# Fitting a minibinder to a JAB domain

A tryptophan presents its broad aromatic ring from a helix of our target, a JAB domain-containing protein from Dechloromonas. Its partner is a 93-residue minibinder. Every structure and outcome here is a model's prediction, untested at the bench.

Target: MRFVTGWLEPKSGRLIAIDQDVIEQAAGYCQKSLSATEAGGLLMGLRRGQNIEIKWLTIPRETDKRQRLGFVREIIGHAAAAVAKWRETGSLADYVGEWHTHPEEHPTPSGIDLSEWSRQSMERTDGRPLFFLIVGTAGFYGALCQGGVVFPMTPIEFAT

Starting binder: SEDDLFEADDEEAAKAKKKAKKKQRKKLLAALMEVYEELKEEVKESGGSEESRSKLESFKVLFPALMGAVSIRRRRRGDEEEEEEEEEEEERR

This is the structural model for those sequences.
Amino acid sequence: MRFVTGWLEPKSGRLIAIDQDVIEQAAGYCQKSLSATEAGGLLMGLRRGQNIEIKWLTIPRETDKRQRLGFVREIIGHAAAAVAKWRETGSLADYVGEWHTHPEEHPTPSGIDLSEWSRQSMERTDGRPLFFLIVGTAGFYGALCQGGVVFPMTPIEFAT
Amino acid sequence: SEDDLFEADDEEAAKAKKKAKKKQRKKLLAALMEVYEELKEEVKESGGSEESRSKLESFKVLFPALMGAVSIRRRRRGDEEEEEEEEEEEERR
């Protein structure tokens, strides 16, 4: 699996950067076996103009309900971790999106994914976008969502 | 008939997840309200300092965003390729 350093929205030039330790941790939950369950968490980062730098994630917790094709986040633990990061950074870290895994090689969002992304982006009170990451077994899918509209993004892969 | 028992079990699981989501949402709201009240007290104790007010305003954005992160994810169905179709619990045809 080739890792990415970020995503670009071609029309707007909006850029998502992702720290390597974040993408590596998320990819560590990749559903490679038939028994592997879906994993996911929250993304935290810094907003830099129209761009997002993803620097932190929350990881699956023992209290999460995990199935092969579904994941129910136990939100209290994940939210507490997010608030802790927000405090630690002097109120600079923001909730910038979510990540989860799919068992297929080249993931695309489901209807459920799209509905939840749209709903969350419409509920953001400052109108700032959210980024949504799906981790497949051979690649990643990334999309920005703002005001209920999903903007698929182009991955930026490692170059030597 | 007998196959309807599997669908009924899947529906009960979905109902249980939905009920758990409502309970989690209520608990999350209470926890975030405690932080919010603490931040308001900090503004009051500081005499309305710019730092304390800025922190409160930042949290007013974070609070509803985290409330929105409470979600139910149902099992995906349809043309998922890795679906071996065998002993998956969850929704089946």
């Amino acid at each position: 699996m080739r890792f990415v350093t970020g995503w670009l929205e071609p029309k707007s030039g909006r850029l998502i950067a992702i720290d390597q330790d974040v993408i590596e941790q998320a990819a560590g939950y990749c559903q490679k076996s038939l028994s592997a369950t879906e994993a996911g968490g929250l993304l935290m980062g810094l907003r830099r103009g129209q761009n997002i730098e993803i620097k932190w994630l929350t990881i699956p917790r023992e209290t999460d309900k995990r199935q092969r094709l579904g994941f129910v986040r136990e939100i209290i633990g994940h939210a507490a971790a997010a608030v802790a990061k927000w405090r630690e950074t002097g109120s600079l870290a923001d909730y910038v999106g979510e990540w989860h895994t799919h068992p297929e090689e080249h993931p695309t969002p489901s209807g459920i994914d799209l509905s939840e992304w749209s709903r969350q982006s419409m509920e953001r009170t400052d109108g700032r976008p959210l980024f949504f990451l799906i981790v497949g077994t051979a690649g990643f899918y990334g999309a920005l969502c703002q005001g209920g509209v999903v903007f698929p993004m182009t991955p930026i892969e490692f170059a030597t | 008939s007998e196959d309807d028992l599997f669908e009924a079990d899947d529906e009960e699981a979905a109902k249980a997840k939905k009920k758990a989501k409502k309970k989690q949402r209520k608990k999350l709201l209470a926890a975030l309200m405690e932080v919010y009240e603490e931040l308001k007290e900090e503004v009051k104790e500081s005499g309305g300092s710019e730092e304390s007010r800025s922190k409160l305003e930042s949290f007013k954005v974070l609070f509803p965003a985290l409330m929105g992160a409470v979600s139910i994810r149902r099992r995906r169905r349809g043309d998922e390729e890795e679906e071996e179709e065998e002993e998956e619990e969850e929704e089946r045809r």

Each trial alters the incumbent, the best design so far, and is judged against it. Changed residues always belong to the binder, and the residues they touch belong to the target.

## Trial 1: Leu39→Phe + Arg73→Phe + Glu90→Ala

Leu39, in the first helix, rests on target Trp86. Arg73, on a strand, forms salt bridges with Glu38 and Asp113. Loop residue Glu90 has no steady partner. Are these changes favourable or unfavourable for binding?

Result: Strongly unfavourable, by prediction. Phe39 keeps Trp86, but Phe73 meets only target Val72. Leaving two acids without their positive partner is the likeliest cost.

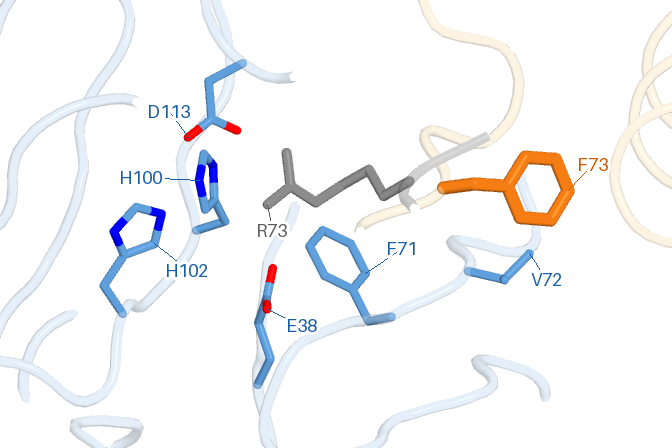
Arg73→Phe near target Glu38, Val72 and Asp113, with the old side chain gray, the new one orange and target residues blue. These views use one predicted model apiece and draw its polar contacts as dashes; a bond that most other predictions lack is treated as absent in the text.

## Trial 2: Leu28→His + Arg75→Asp + Glu84→Ser

Leu28, in the first helix, lies against target Ile75 and Ile76. In the loop, Arg75 touches Leu69 and Glu84 is free. Is this an upgrade?

Result: No, more of a predicted sidegrade. Asp75 lets go, while the binder shifts and His28 meets Ile76, Gly77 and Ala80. Fresh packing may offset the losses.

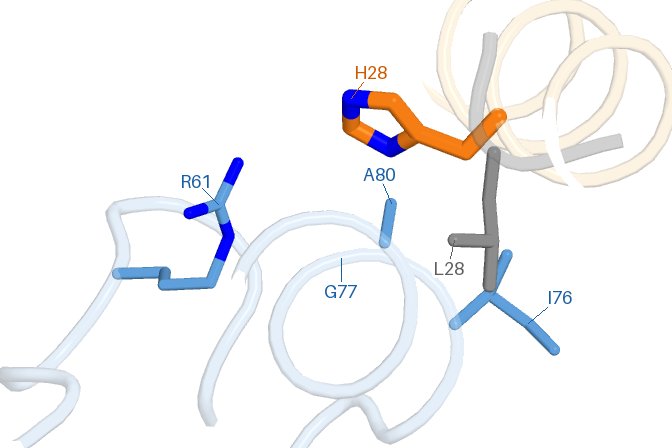
Leu28→His beside target Ile76, Gly77 and Ala80.

## Trial 3: Gln24→Arg + Ala65→Pro + Glu80→Met + Glu84→Asp

Gln24, in the first helix, hydrogen-bonds to target Ile75's backbone. Ala65, in the second, touches Tyr95. Neither loop glutamate has a steady partner. What binding outcome should we expect?

Result: Likely much impaired relative to the incumbent. The pose moves and Arg24 only grazes Thr63. Pro65 retains Tyr95, but proline lacks a backbone NH and may distort the helix.

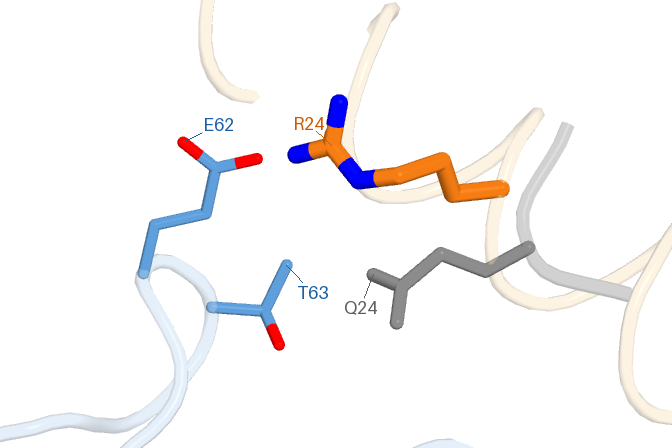
Gln24→Arg with target Glu62 and Thr63.

## Trial 4: Ala13→Leu + Lys55→Arg + Val61→Arg

Ala13, in the first helix, makes no lasting contact. In the second, Lys55 leans on target Trp86 and Val61 on Asp126. Do these changes damage binding?

Result: They don't; predicted binding improves, and all three are carried forward. Leu13 stays free, Arg55 only brushes Trp86, and Arg61 approaches the similarly charged Arg128. These contacts don't explain the gain, though binder Gln24 adds a hydrogen bond to target Arg73's backbone.

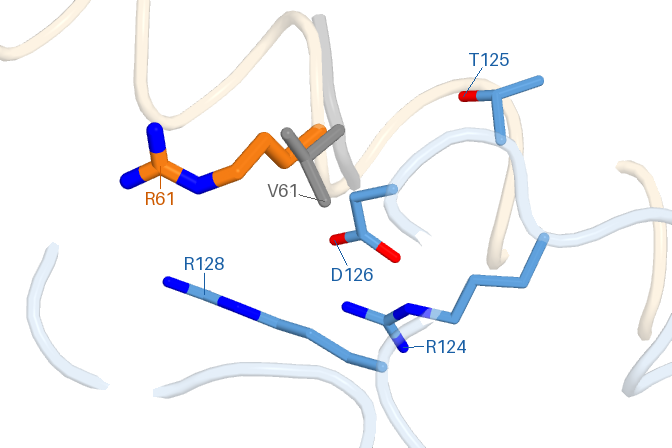
Val61→Arg near target Asp126 and Arg128.

## Trial 5: Arg55→Glu + Pro64→His + Ser71→Lys

All three touch lightly: Arg55 at target Trp86, Pro64 in the second helix at Thr125, and loop residue Ser71 at Arg119 and its neighbours. Favourable or unfavourable?

Result: Neither; the prediction looks neutral. In a shifted pose, Glu55 packs against Trp86, His64 is free, and Lys71 meets Arg119. Added packing may balance that repulsion.

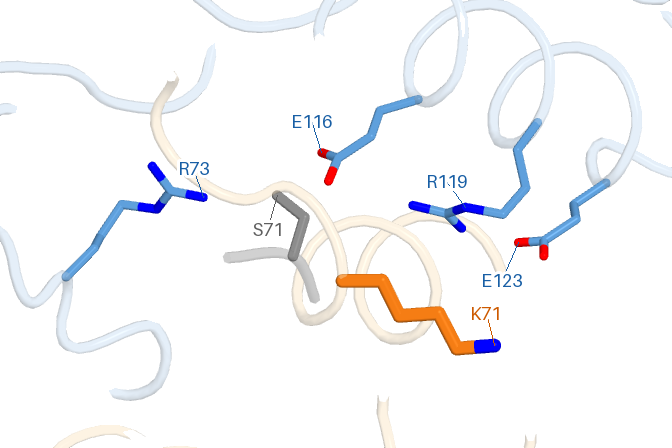
Ser71→Lys among target Arg73, Glu116 and Arg119.

## Trial 6: Leu28→Ile + Ala65→Leu + Ile72→Val + Arg73→Phe

Leu28 covers target Ile75 and Ile76, and Ala65 meets Tyr95. On the strand, Ile72 touches Val72, while Arg73 pairs with Phe71's backbone and Asp113's charge. An upgrade?

Result: No, a steep predicted downgrade. The model finds no reliable placement, so new contacts cannot be read. Arg73→Phe, shared with trial 1, is a reasonable suspect.

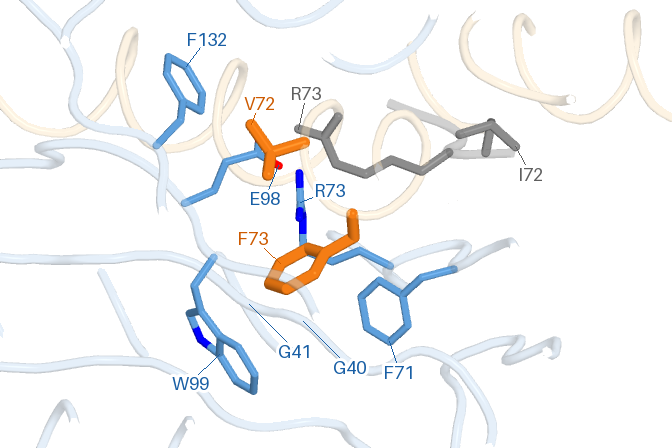
Arg73→Phe and Ile72→Val, overlaid on the earlier pose near target Phe71, Arg73 and Glu98.

## Trial 7: Gln24→Lys + Ala65→Gly + Ser71→Lys

Gln24 hydrogen-bonds to the backbone of target Arg73 and Ile75. Ala65 sits on Tyr95, and Ser71 skims Arg73, Glu116 and Arg119. What should we expect?

Result: Likely far weaker binding than the incumbent's. Lys24 loses the hydrogen bonds, Gly65 scarcely reaches Tyr95, and Lys71 bridges to Glu98 but crowds target Arg73. Several losses may compound, with no single culprit isolated.

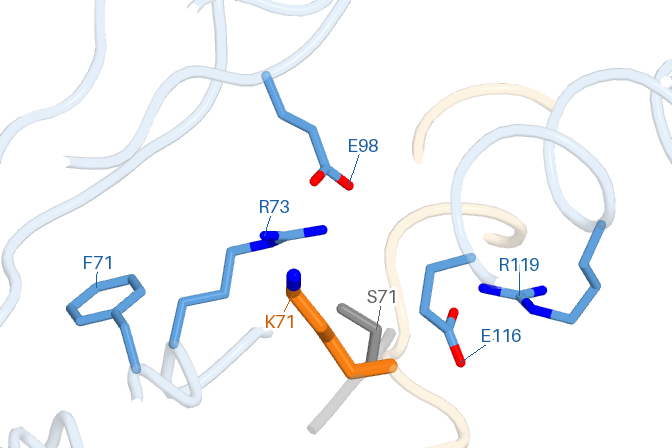
Ser71→Lys near target Arg73 and Glu98.

## Trial 8: Gln24→Glu + Arg61→Leu + Arg73→His

Gln24 holds the target backbone, Arg61 lies near Arg128, and Arg73 engages Phe71, His100 and Asp113. Does binding take damage?

Result: It does; predicted binding suffers. Leu61 packs against Asp126, but Glu24 faces the acidic Glu74 and His73 merely grazes Ile112. Shorter and mostly uncharged, histidine probably cannot replace arginine here.

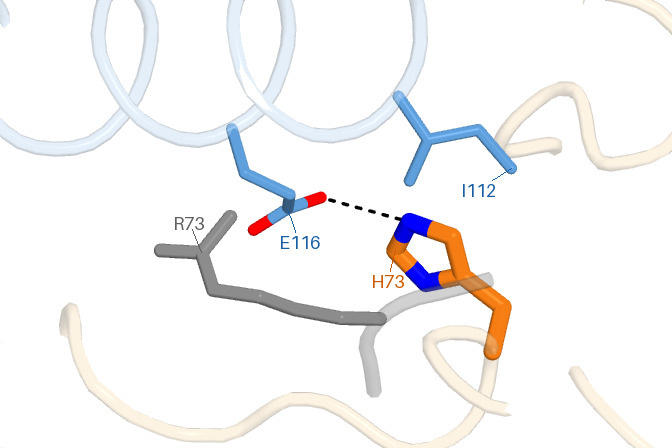
Arg73→His with target Ile112 and Glu116.

## Trial 9: Arg55→Phe + Ala69→Tyr + Arg73→Glu

Arg55 brushes target Trp86. Loop residue Ala69 touches Tyr95 and bonds through its backbone to target Arg73. The binder's Arg73 pairs with Asp113. Favourable or unfavourable?

Result: Very unfavourable in the model. The pose shifts, Phe55 packs against Trp86, and Tyr69 reaches Leu42, His78 and Glu98. Glu73 nearly disengages, however; reversing the charge beside an acid plausibly outweighs the new packing.

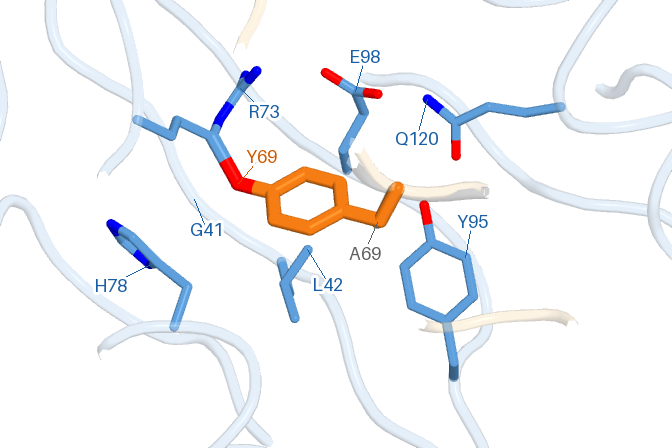
Ala69→Tyr among target Leu42, His78, Tyr95 and Glu98.

## Trial 10: Gly68→Asp + Ala69→Tyr + Arg76→Phe

Gly68, ending the second helix, makes a backbone hydrogen bond to target Arg119. Ala69 touches Arg73 and Tyr95, and loop residue Arg76 rests on Leu69. Is this an upgrade?

Result: No, a large predicted downgrade. The binder moves, Asp68 loses the hydrogen bond and Phe76 detaches. Tyr69 again reaches Leu42 and His78, but its rigid ring may fit only by displacing the binder.

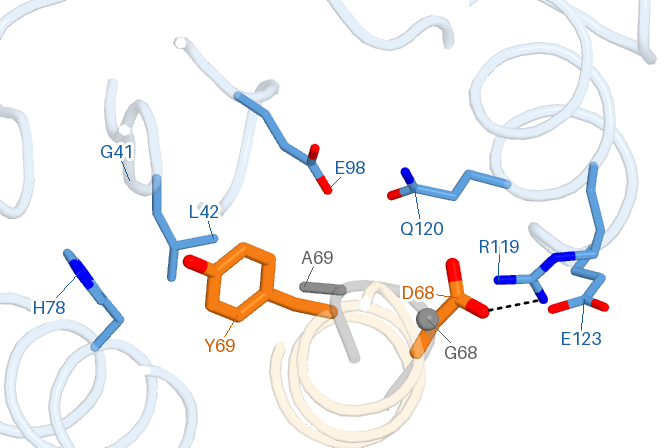
Ala69→Tyr and Gly68→Asp near target Leu42, His78, Arg119 and Glu123.

## Trial 11: Leu32→Arg + Arg61→Pro + Arg74→Gln

Leu32, in the first helix, grazes target Val83. Arg61 neighbours Arg128, and strand residue Arg74 skims Leu69, Gly70 and Ile112. What is the expected outcome?

Result: Binding is likely severely impaired, and no trustworthy pose emerges. Proline could disrupt the second helix, or Arg32 could bring charge to a nonpolar surface.

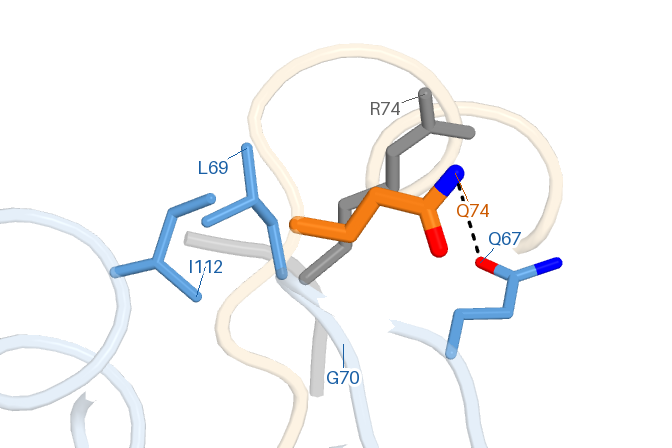
Arg74→Gln with target Leu69, Gly70 and Ile112.

## Trial 12: Gln24→Lys + Pro64→His + Ala69→Met + Ile72→Val

Gln24 bonds to the target backbone, Pro64 grazes Thr125, Ala69 meets Arg73 and Tyr95, and Ile72 touches Val72. Do these changes damage binding?

Result: They don't; modelled binding improves, and all four join the incumbent. In a shifted pose, Met69 nestles against Leu42, Ile75 and Ala79, and His64 hydrogen-bonds to Glu123's backbone. Lys24 touches only lightly, and binder Val72 keeps target Val72.

Flexible, nonpolar methionine may suit this hollow better than tyrosine. It is the only change here not also seen in an unsuccessful trial, although nothing tests it alone.

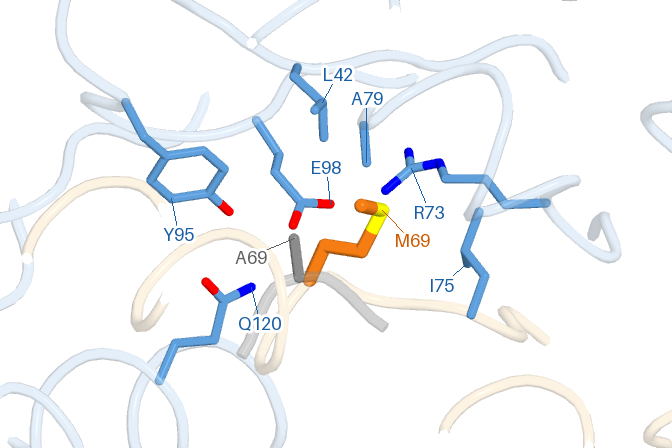
Ala69→Met among target Leu42, Ile75 and Ala79.

## Trial 13: His64→Arg + Ala65→Gly + Arg93→Gln

His64 bonds to target Glu123's backbone, Ala65 sits on Tyr95, and terminal Arg93 is free. Favourable or unfavourable?

Result: Neither; it is computed to be neutral. Arg64 gains a salt bridge with Asp126 but approaches Arg124, perhaps an even trade. Gly65 loosens from Tyr95, which binder Leu62 picks up.

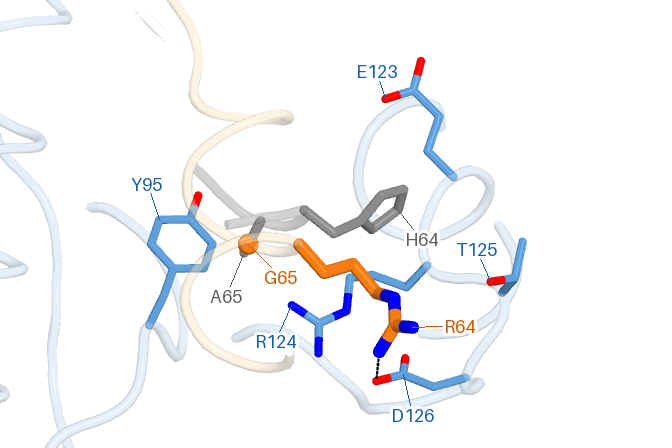
His64→Arg and Ala65→Gly near target Tyr95, Arg124 and Asp126.

## Trial 14: Leu39→Asn + Leu66→Phe + Arg74→Lys + Glu80→Trp

Leu39 rests on target Trp86, and Leu66, in the second helix, on Ala79 and Ala82. Arg74 skims Ile112 and its surroundings; Glu80 is free. An upgrade?

Result: No, a predicted downgrade. Phe66 adds Leu42 and Tyr95, and Lys74 packs against Ile112, but the pose shifts and binder Met69 loses Ala79. The larger ring may crowd methionine, while polar Asn39 covers Trp86 poorly.

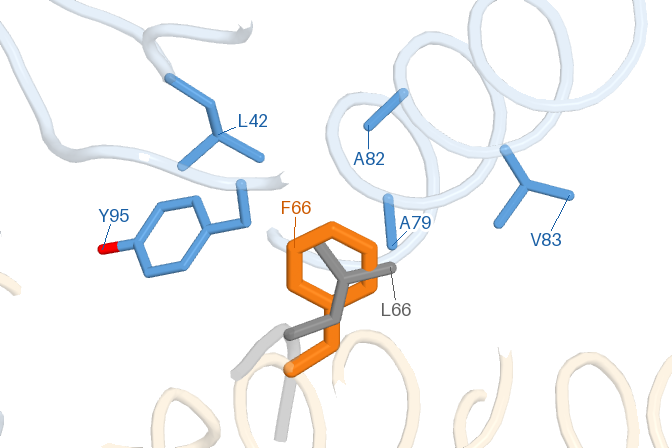
Leu66→Phe among target Leu42, Ala79, Ala82 and Tyr95.

## Trial 15: Lys27→Glu + Leu28→Ile + Ala65→Gly

In the first helix, Lys27 touches target Ile76, and Leu28 both Ile75 and Ile76. Ala65 meets Tyr95. What should we expect?

Result: Binding is likely impaired relative to the incumbent. Glu27 and Ile28 keep their partners, Ile28 adds Ala79, and Gly65 loosens as it did in neutral trial 13. The contacts leave the decline unexplained, though isoleucine and glycine both favour helices less than the residues they replace.

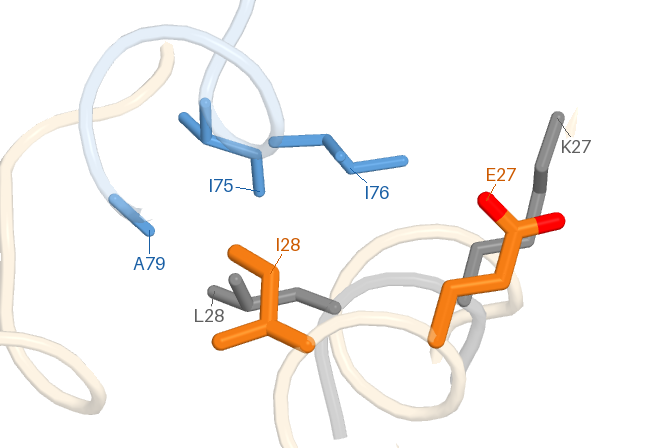
Leu28→Ile and Lys27→Glu beside target Ile75, Ile76 and Ala79.

## Trial 16: Glu38→Leu + Leu39→Tyr + Arg75→Asn + Glu85→Asp

Glu38, in the first helix, pairs with target Arg87, and Leu39 touches Trp86. Arg75 now bonds to Leu69's backbone and His102, and pairs with Glu104. Loop residue Glu85 is free. Is binding damaged?

Result: It is; predicted binding suffers badly. Tyr39 keeps Trp86, but Leu38 and Asn75 both give up salt bridges, the probable cost. Position 75 tolerated replacement in trial 2, when its arginine was less engaged.

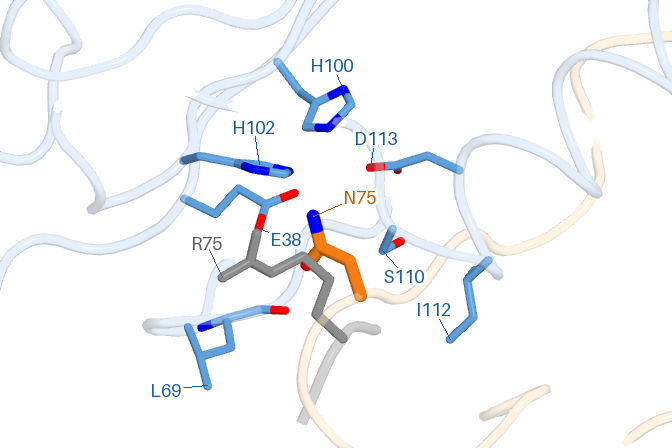
Arg75→Asn near target Leu69, His102 and Ser110.

## Trial 17: Arg55→Ser + Val72→Ala + Arg93→Val

Arg55 lies against target Trp86, Val72 against the target's own Val72, and Arg93 is free. Favourable or unfavourable?

Result: Neither; predicted binding looks unchanged. Ser55 keeps Trp86 and hydrogen-bonds to Ser91, while Ala72 retains its partner. Neither position seems to need bulk.

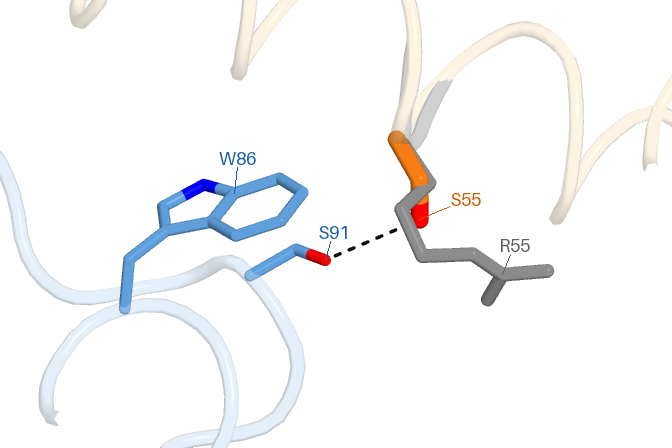
Arg55→Ser beside target Trp86 and Ser91.

## The best design overall

The design from trial 12 remains the incumbent, with a confidently modelled interface and far better predicted binding than the start. It carries Ala13→Leu + Gln24→Lys + Lys55→Arg + Val61→Arg + Pro64→His + Ala69→Met + Ile72→Val.

Final binder: SEDDLFEADDEELAKAKKKAKKKKRKKLLAALMEVYEELKEEVKESGGSEESRSRLESFKRLFHALMGMVSVRRRRRGDEEEEEEEEEEEERR

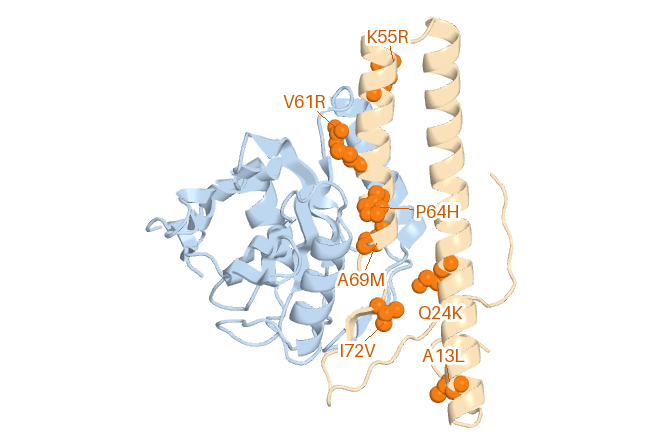
The whole final complex, with the target pale blue, the binder pale orange and side chains that differ from the start as orange spheres.

## What does this target want?

With the caution that changes always came in groups, the predictions favour long, positive side chains at the target's acidic patch. Binder Arg73 pairs with target Glu38 and Asp113, and every design replacing it fares worse. Binder Arg75 reaches Glu104 in the final pose, and both arginines also bond backbone to backbone with the target. Elsewhere, binder Glu38 complements target Arg87.

They also favour nonpolar cover along the target's helical face: binder Leu28 on Ile75 and Ile76, Leu66 on Ala79 and Ala82, and Leu39, Phe59 and Leu62 around Trp86, where binder Ser58 adds a hydrogen bond. Flexible Met69 suits the hollow by target Leu42. Binder positions 55, 64 and 72 appear more forgiving.

The predictions discourage losing those salt bridges, placing proline at binder position 61 or 65, and putting large rings at 66 or 69, even when they touch more of the target.